# Minibinder variants against a HipA family toxin

The target is a bacterial HipA family toxin from a type II toxin-antitoxin system.

Target sequence: MWIAKFPSRSDVVDKGLWEFIAFKLSGLAGINMSESMVQQIAGRHHTFITKRFDRILDKRLHYSSAMTMTGNSEEAIRDNPPSYLEIAEFIQFSGSDVEKDLHQLWRRIVFNIAISNTDDHLRNHGFILDKAGWHLSPAFDVNPSIDKDGLALNIDMENNALDFELARSVGELFKLKISGMDEIMAEVMSAVNNWKSVAGSAGILSSEIQIMEPAFRV

Starting binder sequence: MKIRIEREGDTLYFYLLPTPSGEIFTVEIDAEYFLDGLDAAGVDPDDEDGVKEFAASVFRLILAR

Backbone model:
């Protein structure tokens, strides 16, 4: 099963192509993402196409969103913004690959800061159940944005700043030592530092690169 | 190419019915954005054959990979 995201007429930038650029950067950053492609199908902007990861072969995988698994709802999170720490807590108590998935989640937090993925809501995270237990799903719906000054999720219990030192301050809760945090940070920053080259190779004009530059922290 | 279209709320589900290999492909698309795509391509939303041919372009991309 696949998802196709056609461009909106109101889009100022080529959002489908920027989602594909984020997909490529995430792969370089060691983030597990589903197979994705991009095509100019209608108009000037691109359609982003990605494979759903909850359907493999002749069998549906058991998928559940982090909103469901943390006991949240759209109404509840409006009044009480959730944290990445709630996702981490679920991994610790119910996950089958606890350390691996905690390290991957922290890597995604660092990546989201680096590209300003400020629309990373609780519903954009999820888990796949197999015989061994719950696993962190592949990342999806990853986009750079210049519209907001903070993340959709708190990094600690109350702070959502686009701040790498804030991410480090909680790294021990993800079973990371300082050296592990340094390694992940270096890998993510090395990957994201390619963002102009990746955008240019994808066909983004230099004027649009300048528009999107504030999203990237390298 | 035989395509069936189903709607659930704001989402369209496009089914490419069994290929010669017996595989079934499904694409989900936001209905409002699909209408924007039809308009950008100059496709009349009331032309069922034209709509299915436009949707087939997505399947051709997936199949060609």
């Amino acid at each position: 099963m696949w998802i196709a995201k056609f461009p909106s007429r109101s889009d100022v930038v080529d959002k489908g192509l920027w989602e594909f650029i984020a997909f490529k950067l995430s792969g370089l950053a060691g983030i597990n993402m589903s197979e994705s492609m991009v095509q100019q199908i209608a108009g000037r902007h691109h359609t982003f196409i990605t494979k759903r990861f909850d359907r493999i072969l002749d069998k549906r995988l058991h998928y559940s969103s982090a909103m469901t698994m943390t006991g949240n709802s759209e109404e509840a999170i409006r009044d009480n913004p959730p944290s990445y720490l709630e996702i981490a807590e679920f991994i610790q108590f119910s996950g089958s690959d606890v350390e691996k998935d905690l390290h991957q989640l922290w890597r995604r937090i660092v990546f989201n800061i680096a590209i300003s993925n400020t629309d990373d809501h609780l519903r954009n995270h999820g888990f796949i159940l197999d015989k061994a237990g719950w696993h962190l799903s592949p990342a999806f719906d990853v986009n750079p944005s210049i519209d907001k000054d903070g993340l959709a999720l708190n990094i600690d219990m109350e702070n959502n700043a686009l701040d790498f030192e804030l991410a480090r301050s909680v790294g021990e809760l993800f079973k990371l030592k300082i050296s592990g945090m340094d390694e992940i940070m270096a890998e993510v920053m090395s990957a994201v530092n390619n963002w102009k080259s990746v955008a240019g190779s994808a066909g983004i004009l230099s004027s649009e690169i300048q528009i999107m530059e504030p999203a990237f922290r390298v | 190419m035989k395509i069936r279209i189903e709607r659930e709320g704001d989402t369209l589900y496009f089914y490419l019915l069994p290929t010669p290999s017996g595989e079934i492909f499904t694409v989900e698309i936001d209905a409002e954005y699909f209408l924007d795509g039809l308009d950008a391509a100059g496709v009349d939303p009331d032309d069922e054959d034209g709509v299915k041919e436009f949707a087939a372009s997505v399947f051709r991309l997936i199949l060609a990979r």

All structures and changes in binding described here are computed predictions, not laboratory measurements.

## Isoleucine 29 to alanine

Changing isoleucine 29 to alanine, in the binder's third strand, makes predicted binding much stronger. Isoleucine rests against the target's Ala4 and Phe6, and alanine reaches the same residues with only a methyl group.

The contacts alone therefore do not explain the gain. One inference is that space is tight, and removing a branched side chain lets the strand settle against the target. This variant becomes the baseline, the design on which further edits are made.

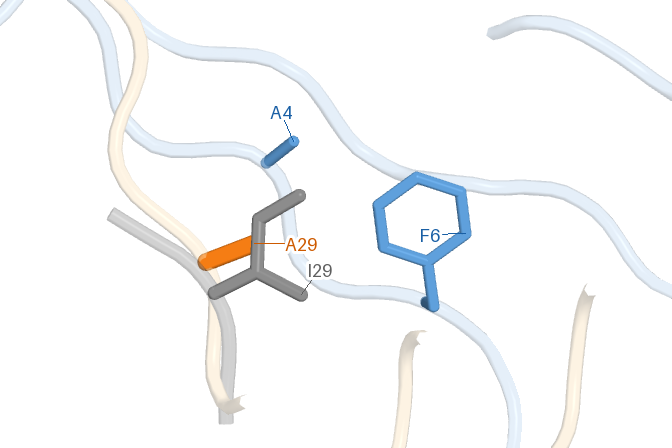
Isoleucine 29 to alanine, with the old side chain in gray, the new one in orange, and the target's Ala4 and Phe6 in blue. These views use one predicted model apiece and draw its polar contacts as dashes; the discussion ignores those that don't recur across predictions.

## Valine 58 to phenylalanine

The variant with valine 58 to phenylalanine, in the second helix, ranks far worse than the baseline. Both side chains touch the target's Phe6 and Ile41. A hydrophobic residue suits these neighbors, but the aromatic ring finds no new partner and probably crowds a space that valine already fills. Val58 stays.

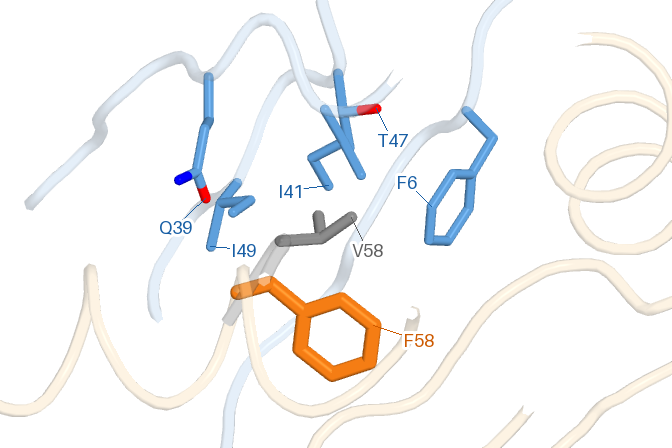
Valine 58 to phenylalanine, beside the target's Phe6, Gln39, Ile41, Thr47 and Ile49.

## Threonine 26 to isoleucine, phenylalanine 54 to tryptophan, arginine 60 to methionine and leucine 61 to proline

This variant combines threonine 26 to isoleucine in the third strand with phenylalanine 54 to tryptophan, arginine 60 to methionine and leucine 61 to proline in the second helix. It is a poorer predicted binder than the baseline.

Position 26 keeps its contact with the target's Met1 and its backbone hydrogen bonding to Trp2. Tryptophan at 54 retains the target's Phe6 but loses Ile41, while position 60 has no lasting target contact in either form. Proline at 61 still meets the target's Met37 and Gln39, but it lacks a backbone amide hydrogen and may distort the helix. No single edit can be blamed, and none is kept.

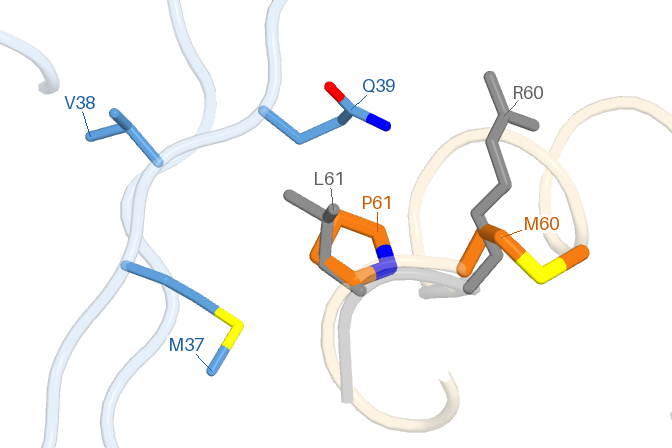
Leucine 61 to proline and arginine 60 to methionine, shown with the target's Met37, Val38 and Gln39.

## Alanine 29 to leucine

Back in the third strand, alanine 29 to leucine is expected to hurt binding greatly. Alanine sits against the target's Ala4 and Phe6, whereas the leucine variant cannot be placed reliably on the target, so its contacts are unknown.

Isoleucine and leucine both fare much worse than alanine here, which suggests that the problem is bulk, wherever the side chain branches. The baseline keeps Ala29.

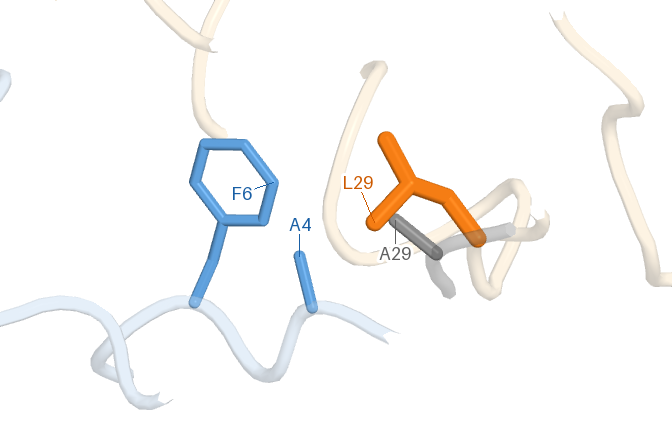
Alanine 29 to leucine, shown with the target's Ala4 and Phe6.

## Phenylalanine 59 to arginine

Predicted binding is much weaker after phenylalanine 59 to arginine, in the second helix. The original ring lies against the target's Ala4 and Phe6; with arginine, no trustworthy bound arrangement emerges. Burying a charge among nonpolar groups is costly and could disturb either the interface or the binder's own fold. Phe59 is retained.

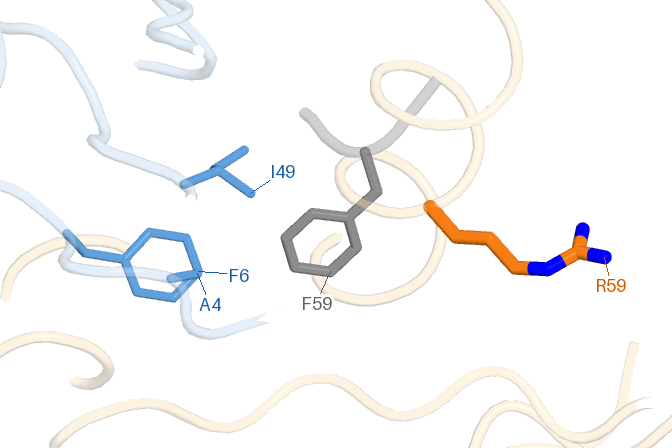
Phenylalanine 59 to arginine, shown with the target's Ala4, Phe6 and Ile49.

## Phenylalanine 25 to glutamate

With phenylalanine 25 to glutamate, in the third strand, the design is predicted to bind better. Phenylalanine only grazes the target's Trp2, while glutamate forms a hydrogen bond to it.

Although largely hydrophobic, tryptophan has a ring NH that can donate to a carboxylate. Trading an underused ring for a specific polar contact plausibly explains the gain. Glu25 joins Ala29 in the baseline.

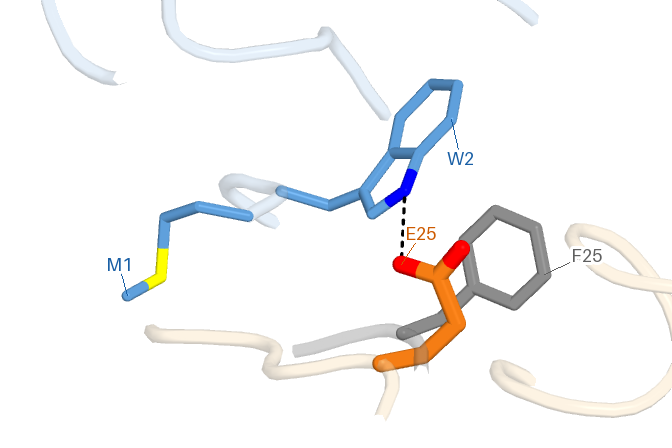
Phenylalanine 25 to glutamate, near the target's Met1 and Trp2.

## Arginine 65 to alanine

At the binder's C-terminal end, arginine 65 to alanine ranks worse. Arginine lies along the target's Trp2 and Met37 and forms a salt bridge with its Glu35. Of these, alanine reaches only Met37.

The edit also removes a positive charge near the target's Lys51, but any relief from repulsion appears too small to repay the lost packing and charge pairing. Arg65 stays.

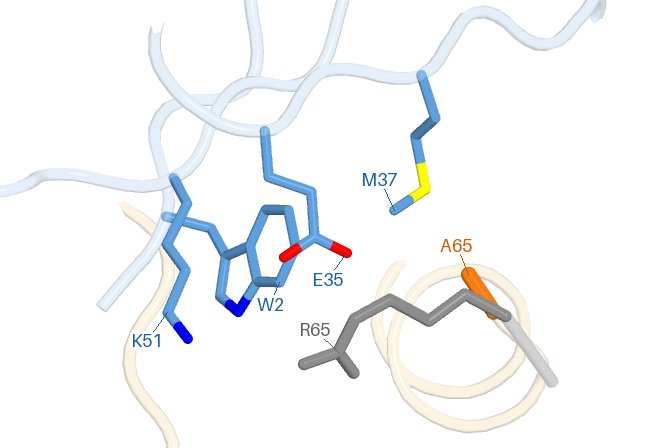
Arginine 65 to alanine, with the target's Trp2, Glu35, Met37 and Lys51.

## Aspartate 36 to glutamate

Changing aspartate 36 to glutamate, in the first helix, weakens predicted binding. Aspartate rests against the target's Arg9, pairs with its charge and hydrogen bonds to its backbone. Glutamate keeps that backbone bond but loses the salt bridge, instead touching and hydrogen bonding to the target's Ser8. Elsewhere, the binder's Ile62 gains contact with the target's Met37.

The charge is unchanged, so the extra methylene probably positions the carboxylate less well. The edit is not carried forward.

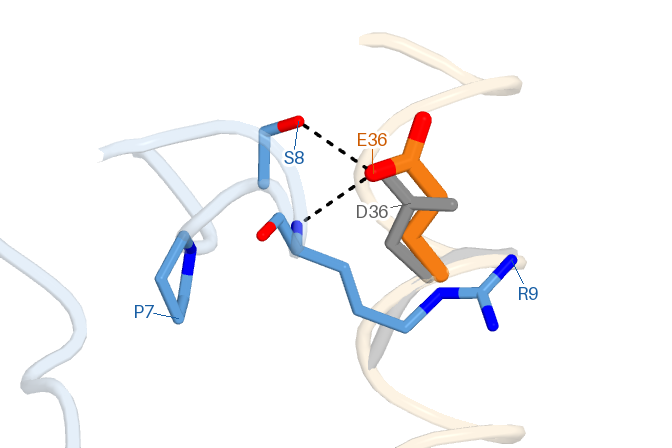
Aspartate 36 to glutamate, beside the target's Pro7, Ser8 and Arg9.

## Tyrosine 33 to asparagine

Tyrosine 33 to asparagine, also in the first helix, gives a better predicted binder. Tyrosine leans on the target's Phe6 and Ser8. Asparagine touches the target's Lys5 and Phe6 and hydrogen bonds to the Phe6 backbone, suggesting that a short amide suits this stretch of main chain.

Other contacts along the helix shift too. The binder's Asp36 gives up the target's Arg9 for Ser8, so that salt bridge appears dispensable in this setting. The binder's Asp39 gains a backbone hydrogen bond with the target's Arg9, and its Ala41 now meets the target's Ala42. Asn33 enters the baseline.

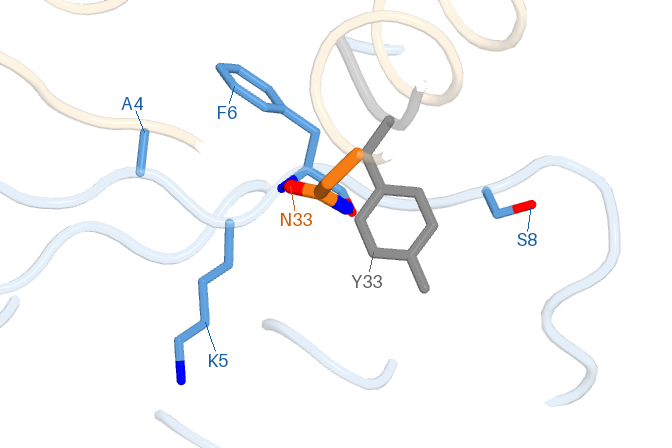
Tyrosine 33 to asparagine, with the target's Ala4, Lys5, Phe6 and Ser8.

## Alanine 41 to glutamate

Further along the first helix, alanine 41 to glutamate leaves predicted binding about the same. Glutamate keeps the contact with the target's Ala42 and adds a hydrogen bond to the backbone of its Gly43. The binder's Tyr13 also picks up the target's Met1.

The new bond may merely repay the cost of taking water away from the carboxylate. The baseline keeps Ala41.

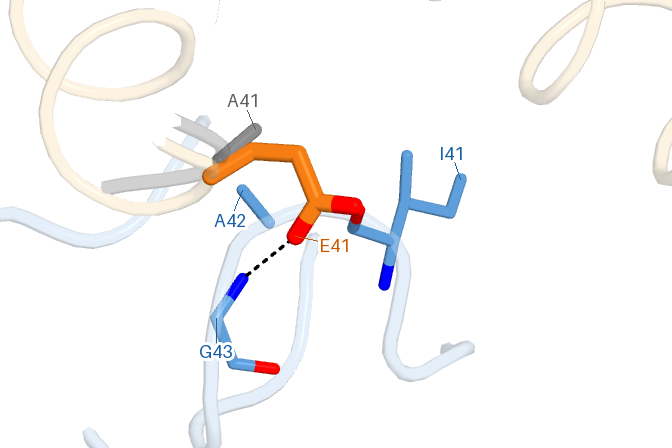
Alanine 41 to glutamate in the binder, beside the target's Ile41, Ala42 and Gly43.

## Threonine 26 to valine, asparagine 33 to histidine, aspartate 39 to serine and leucine 61 to alanine

Threonine 26 to valine, asparagine 33 to histidine, aspartate 39 to serine and leucine 61 to alanine span the third strand and both helices. Together they are expected to hurt binding.

Valine preserves the contact with the target's Met1 and the backbone pairing with Trp2. Histidine touches the target's Phe6 and Ser8, as tyrosine does, without asparagine's backbone hydrogen bond. Serine loses the salt bridge and hydrogen bond to the target's Arg9. Alanine reaches the target's Gln39 but no longer Met37 or Ile49.

Added packing from the binder's strands onto the target's Met1 and Ala4 apparently does not offset these losses, whose separate costs are unknown. The baseline is unchanged.

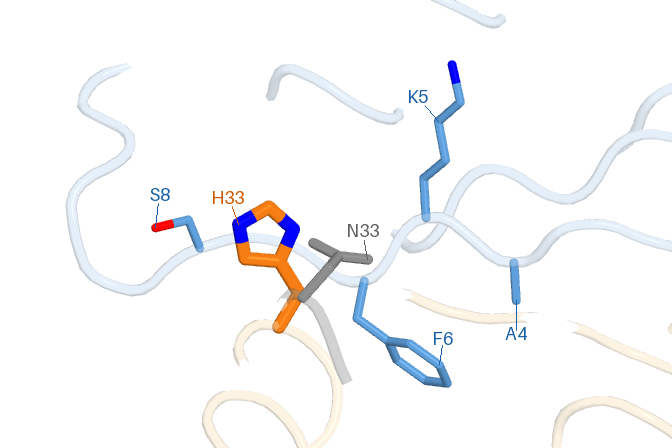
Asparagine 33 to histidine, with the target's Ala4, Lys5, Phe6 and Ser8.

## Glutamate 25 to methionine, glutamate 28 to glutamine, phenylalanine 34 to serine and aspartate 39 to glutamine

Here the third strand receives glutamate 25 to methionine and glutamate 28 to glutamine, and the first helix receives phenylalanine 34 to serine and aspartate 39 to glutamine. The variant ranks far worse.

Methionine touches the target's Trp2 without the hydrogen bond. Glutamine at 28 keeps the backbone pairing with the target's Trp2 and Ala4, but the salt bridge to its Arg52 becomes a hydrogen bond. Glutamine at 39 merely rests against the target's Arg9, losing both salt bridge and hydrogen bond. Serine still meets the target's Phe6, with much less nonpolar surface to offer.

The binder's Asn33 also stops packing against the target's Lys5 and Phe6, although binder residues Phe14, Val27 and Asp36 gain contacts. Lost charge pairing and thinner hydrophobic cover could both contribute. All four edits are dropped.

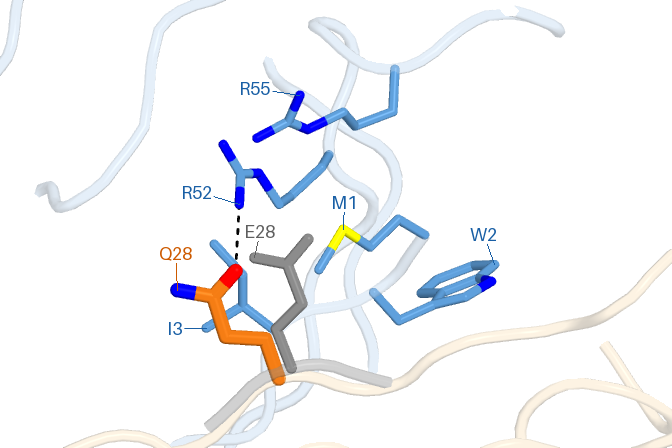
Glutamate 28 to glutamine, with the target's Met1, Trp2, Ile3, Arg52 and Arg55.

## Aspartate 39 to leucine, alanine 41 to leucine, isoleucine 62 to tryptophan and arginine 65 to lysine

With aspartate 39 to leucine and alanine 41 to leucine in the first helix, isoleucine 62 to tryptophan in the second, and arginine 65 to lysine at the terminus, the design is predicted to bind much worse.

Leucine at 39 scarcely reaches the target's Arg9 and cannot pair with its charge. Position 41 moves from the target's Ala42 to its Ile41 and Arg44. Tryptophan keeps the target's Trp2 and Ile49 and adds Met37. Lysine, though still positive, holds none of arginine's contacts, including the salt bridge to the target's Glu35.

The binder's Val27 and Ala29 gain packing while its Phe54, Val58 and Leu61 lose some. The lost salt bridges or a displaced second helix might be responsible. None of these edits is kept.

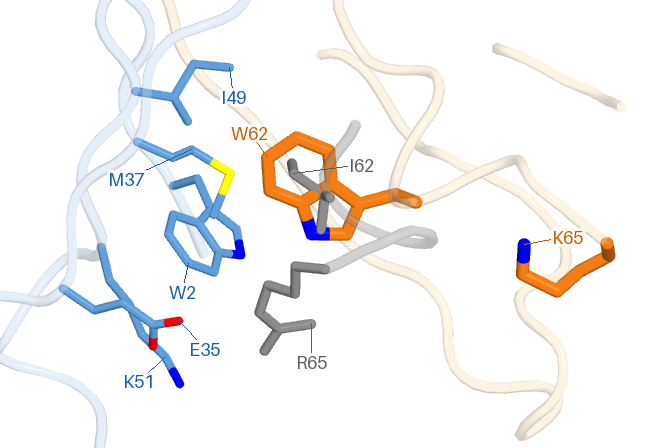
Isoleucine 62 to tryptophan and arginine 65 to lysine, with the target's Trp2, Glu35, Met37, Ile49 and Lys51.

## Proline 18 to aspartate, glutamate 28 to glutamine, glycine 37 to threonine and phenylalanine 54 to isoleucine

This variant carries proline 18 to aspartate in a loop, glutamate 28 to glutamine in the third strand, glycine 37 to threonine in the first helix and phenylalanine 54 to isoleucine in the second. Predicted binding is stronger.

Position 18 makes no persistent target contact before or after. Glutamine again keeps the backbone pairing and trades the salt bridge with the target's Arg52 for a hydrogen bond. Glycine only brushes the target's Phe6, Pro7 and Ala42, whereas threonine settles against Phe6. Isoleucine keeps the target's Ile41 but releases Phe6 and Ala42. Elsewhere in the binder, Tyr13, Phe14 and Glu25 gain packing, while Asn33, Asp36 and Asp39 give up some contacts.

Added bulk at 37 may complement reduced bulk at 54, but no variant isolates either. Glutamine at 28 appears in both a better and a much worse variant, leaving its own effect unresolved. All four edits enter the baseline.

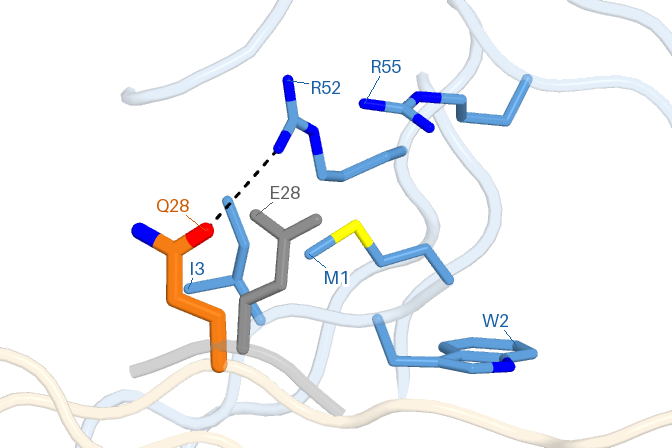
Glutamate 28 to glutamine, shown beside the target's Met1, Trp2, Ile3, Arg52 and Arg55.

## Threonine 37 to methionine

The variant with threonine 37 to methionine, in the first helix, ranks about level with the baseline. Threonine touches the target's Phe6, and the longer methionine also reaches its Pro7, Ile41 and Ala42.

Binder residues Gln28, Ala29 and Ser57 gain contacts, but Phe14 loses the target's Phe6 and Asn33 loses the target's Pro7. These changes may cancel, and a wider reach does not by itself improve predicted binding. Thr37 stays.

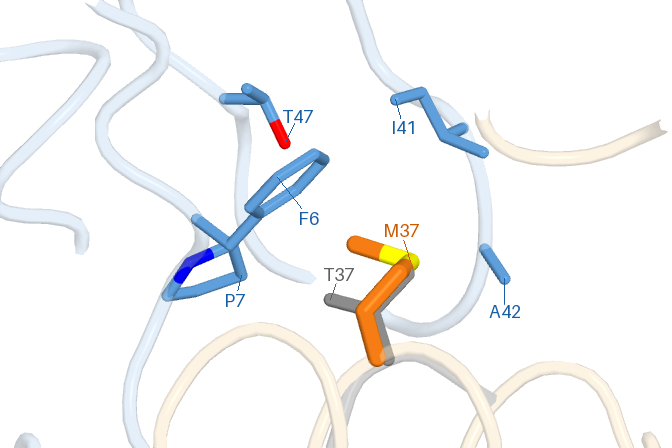
Threonine 37 to methionine in the binder, with the target's Phe6, Pro7, Ile41, Ala42 and Thr47.

## The resulting design

The best design overall carries proline 18 to aspartate, phenylalanine 25 to glutamate, glutamate 28 to glutamine, isoleucine 29 to alanine, tyrosine 33 to asparagine, glycine 37 to threonine and phenylalanine 54 to isoleucine. It ranks far better than the start, and its interface is predicted with confidence.

Final binder sequence: MKIRIEREGDTLYFYLLDTPSGEIETVQADAENFLDTLDAAGVDPDDEDGVKEIAASVFRLILAR

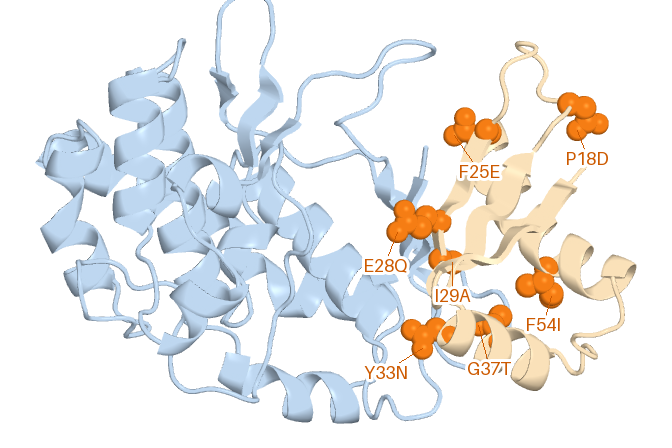
The whole final complex, with the target in pale blue, the binder in pale orange and the side chains that differ from the start as orange spheres.

## What this target wants from a binder

The predictions favor a strand whose backbone at positions 26 and 28 pairs with the target's Trp2 and Ala4, with a small side chain at 29. Around the target's Phe6, Ile41 and Ile49, they favor closely fitted nonpolar surface. Single edits support the binder's Ala29, Val58 and Phe59. Its Phe34, Thr37, Ile54, Leu61 and Ile62 also line the interface, though their support comes only from combined edits.

Among polar contacts, the predictions favor a hydrogen bond acceptor at 25 for the target's Trp2 and a short amide at 33 for its Phe6 backbone. They also favor aspartate at 36, and less certainly at 39, near the target's Arg9, and arginine at 65 to pair with the target's Glu35 while covering its Trp2 and Met37.

The changes to avoid, on these predictions, are extra bulk at 29 or 58, a charged residue such as arginine at 59, a longer acid at 36 and a truncated side chain at 65.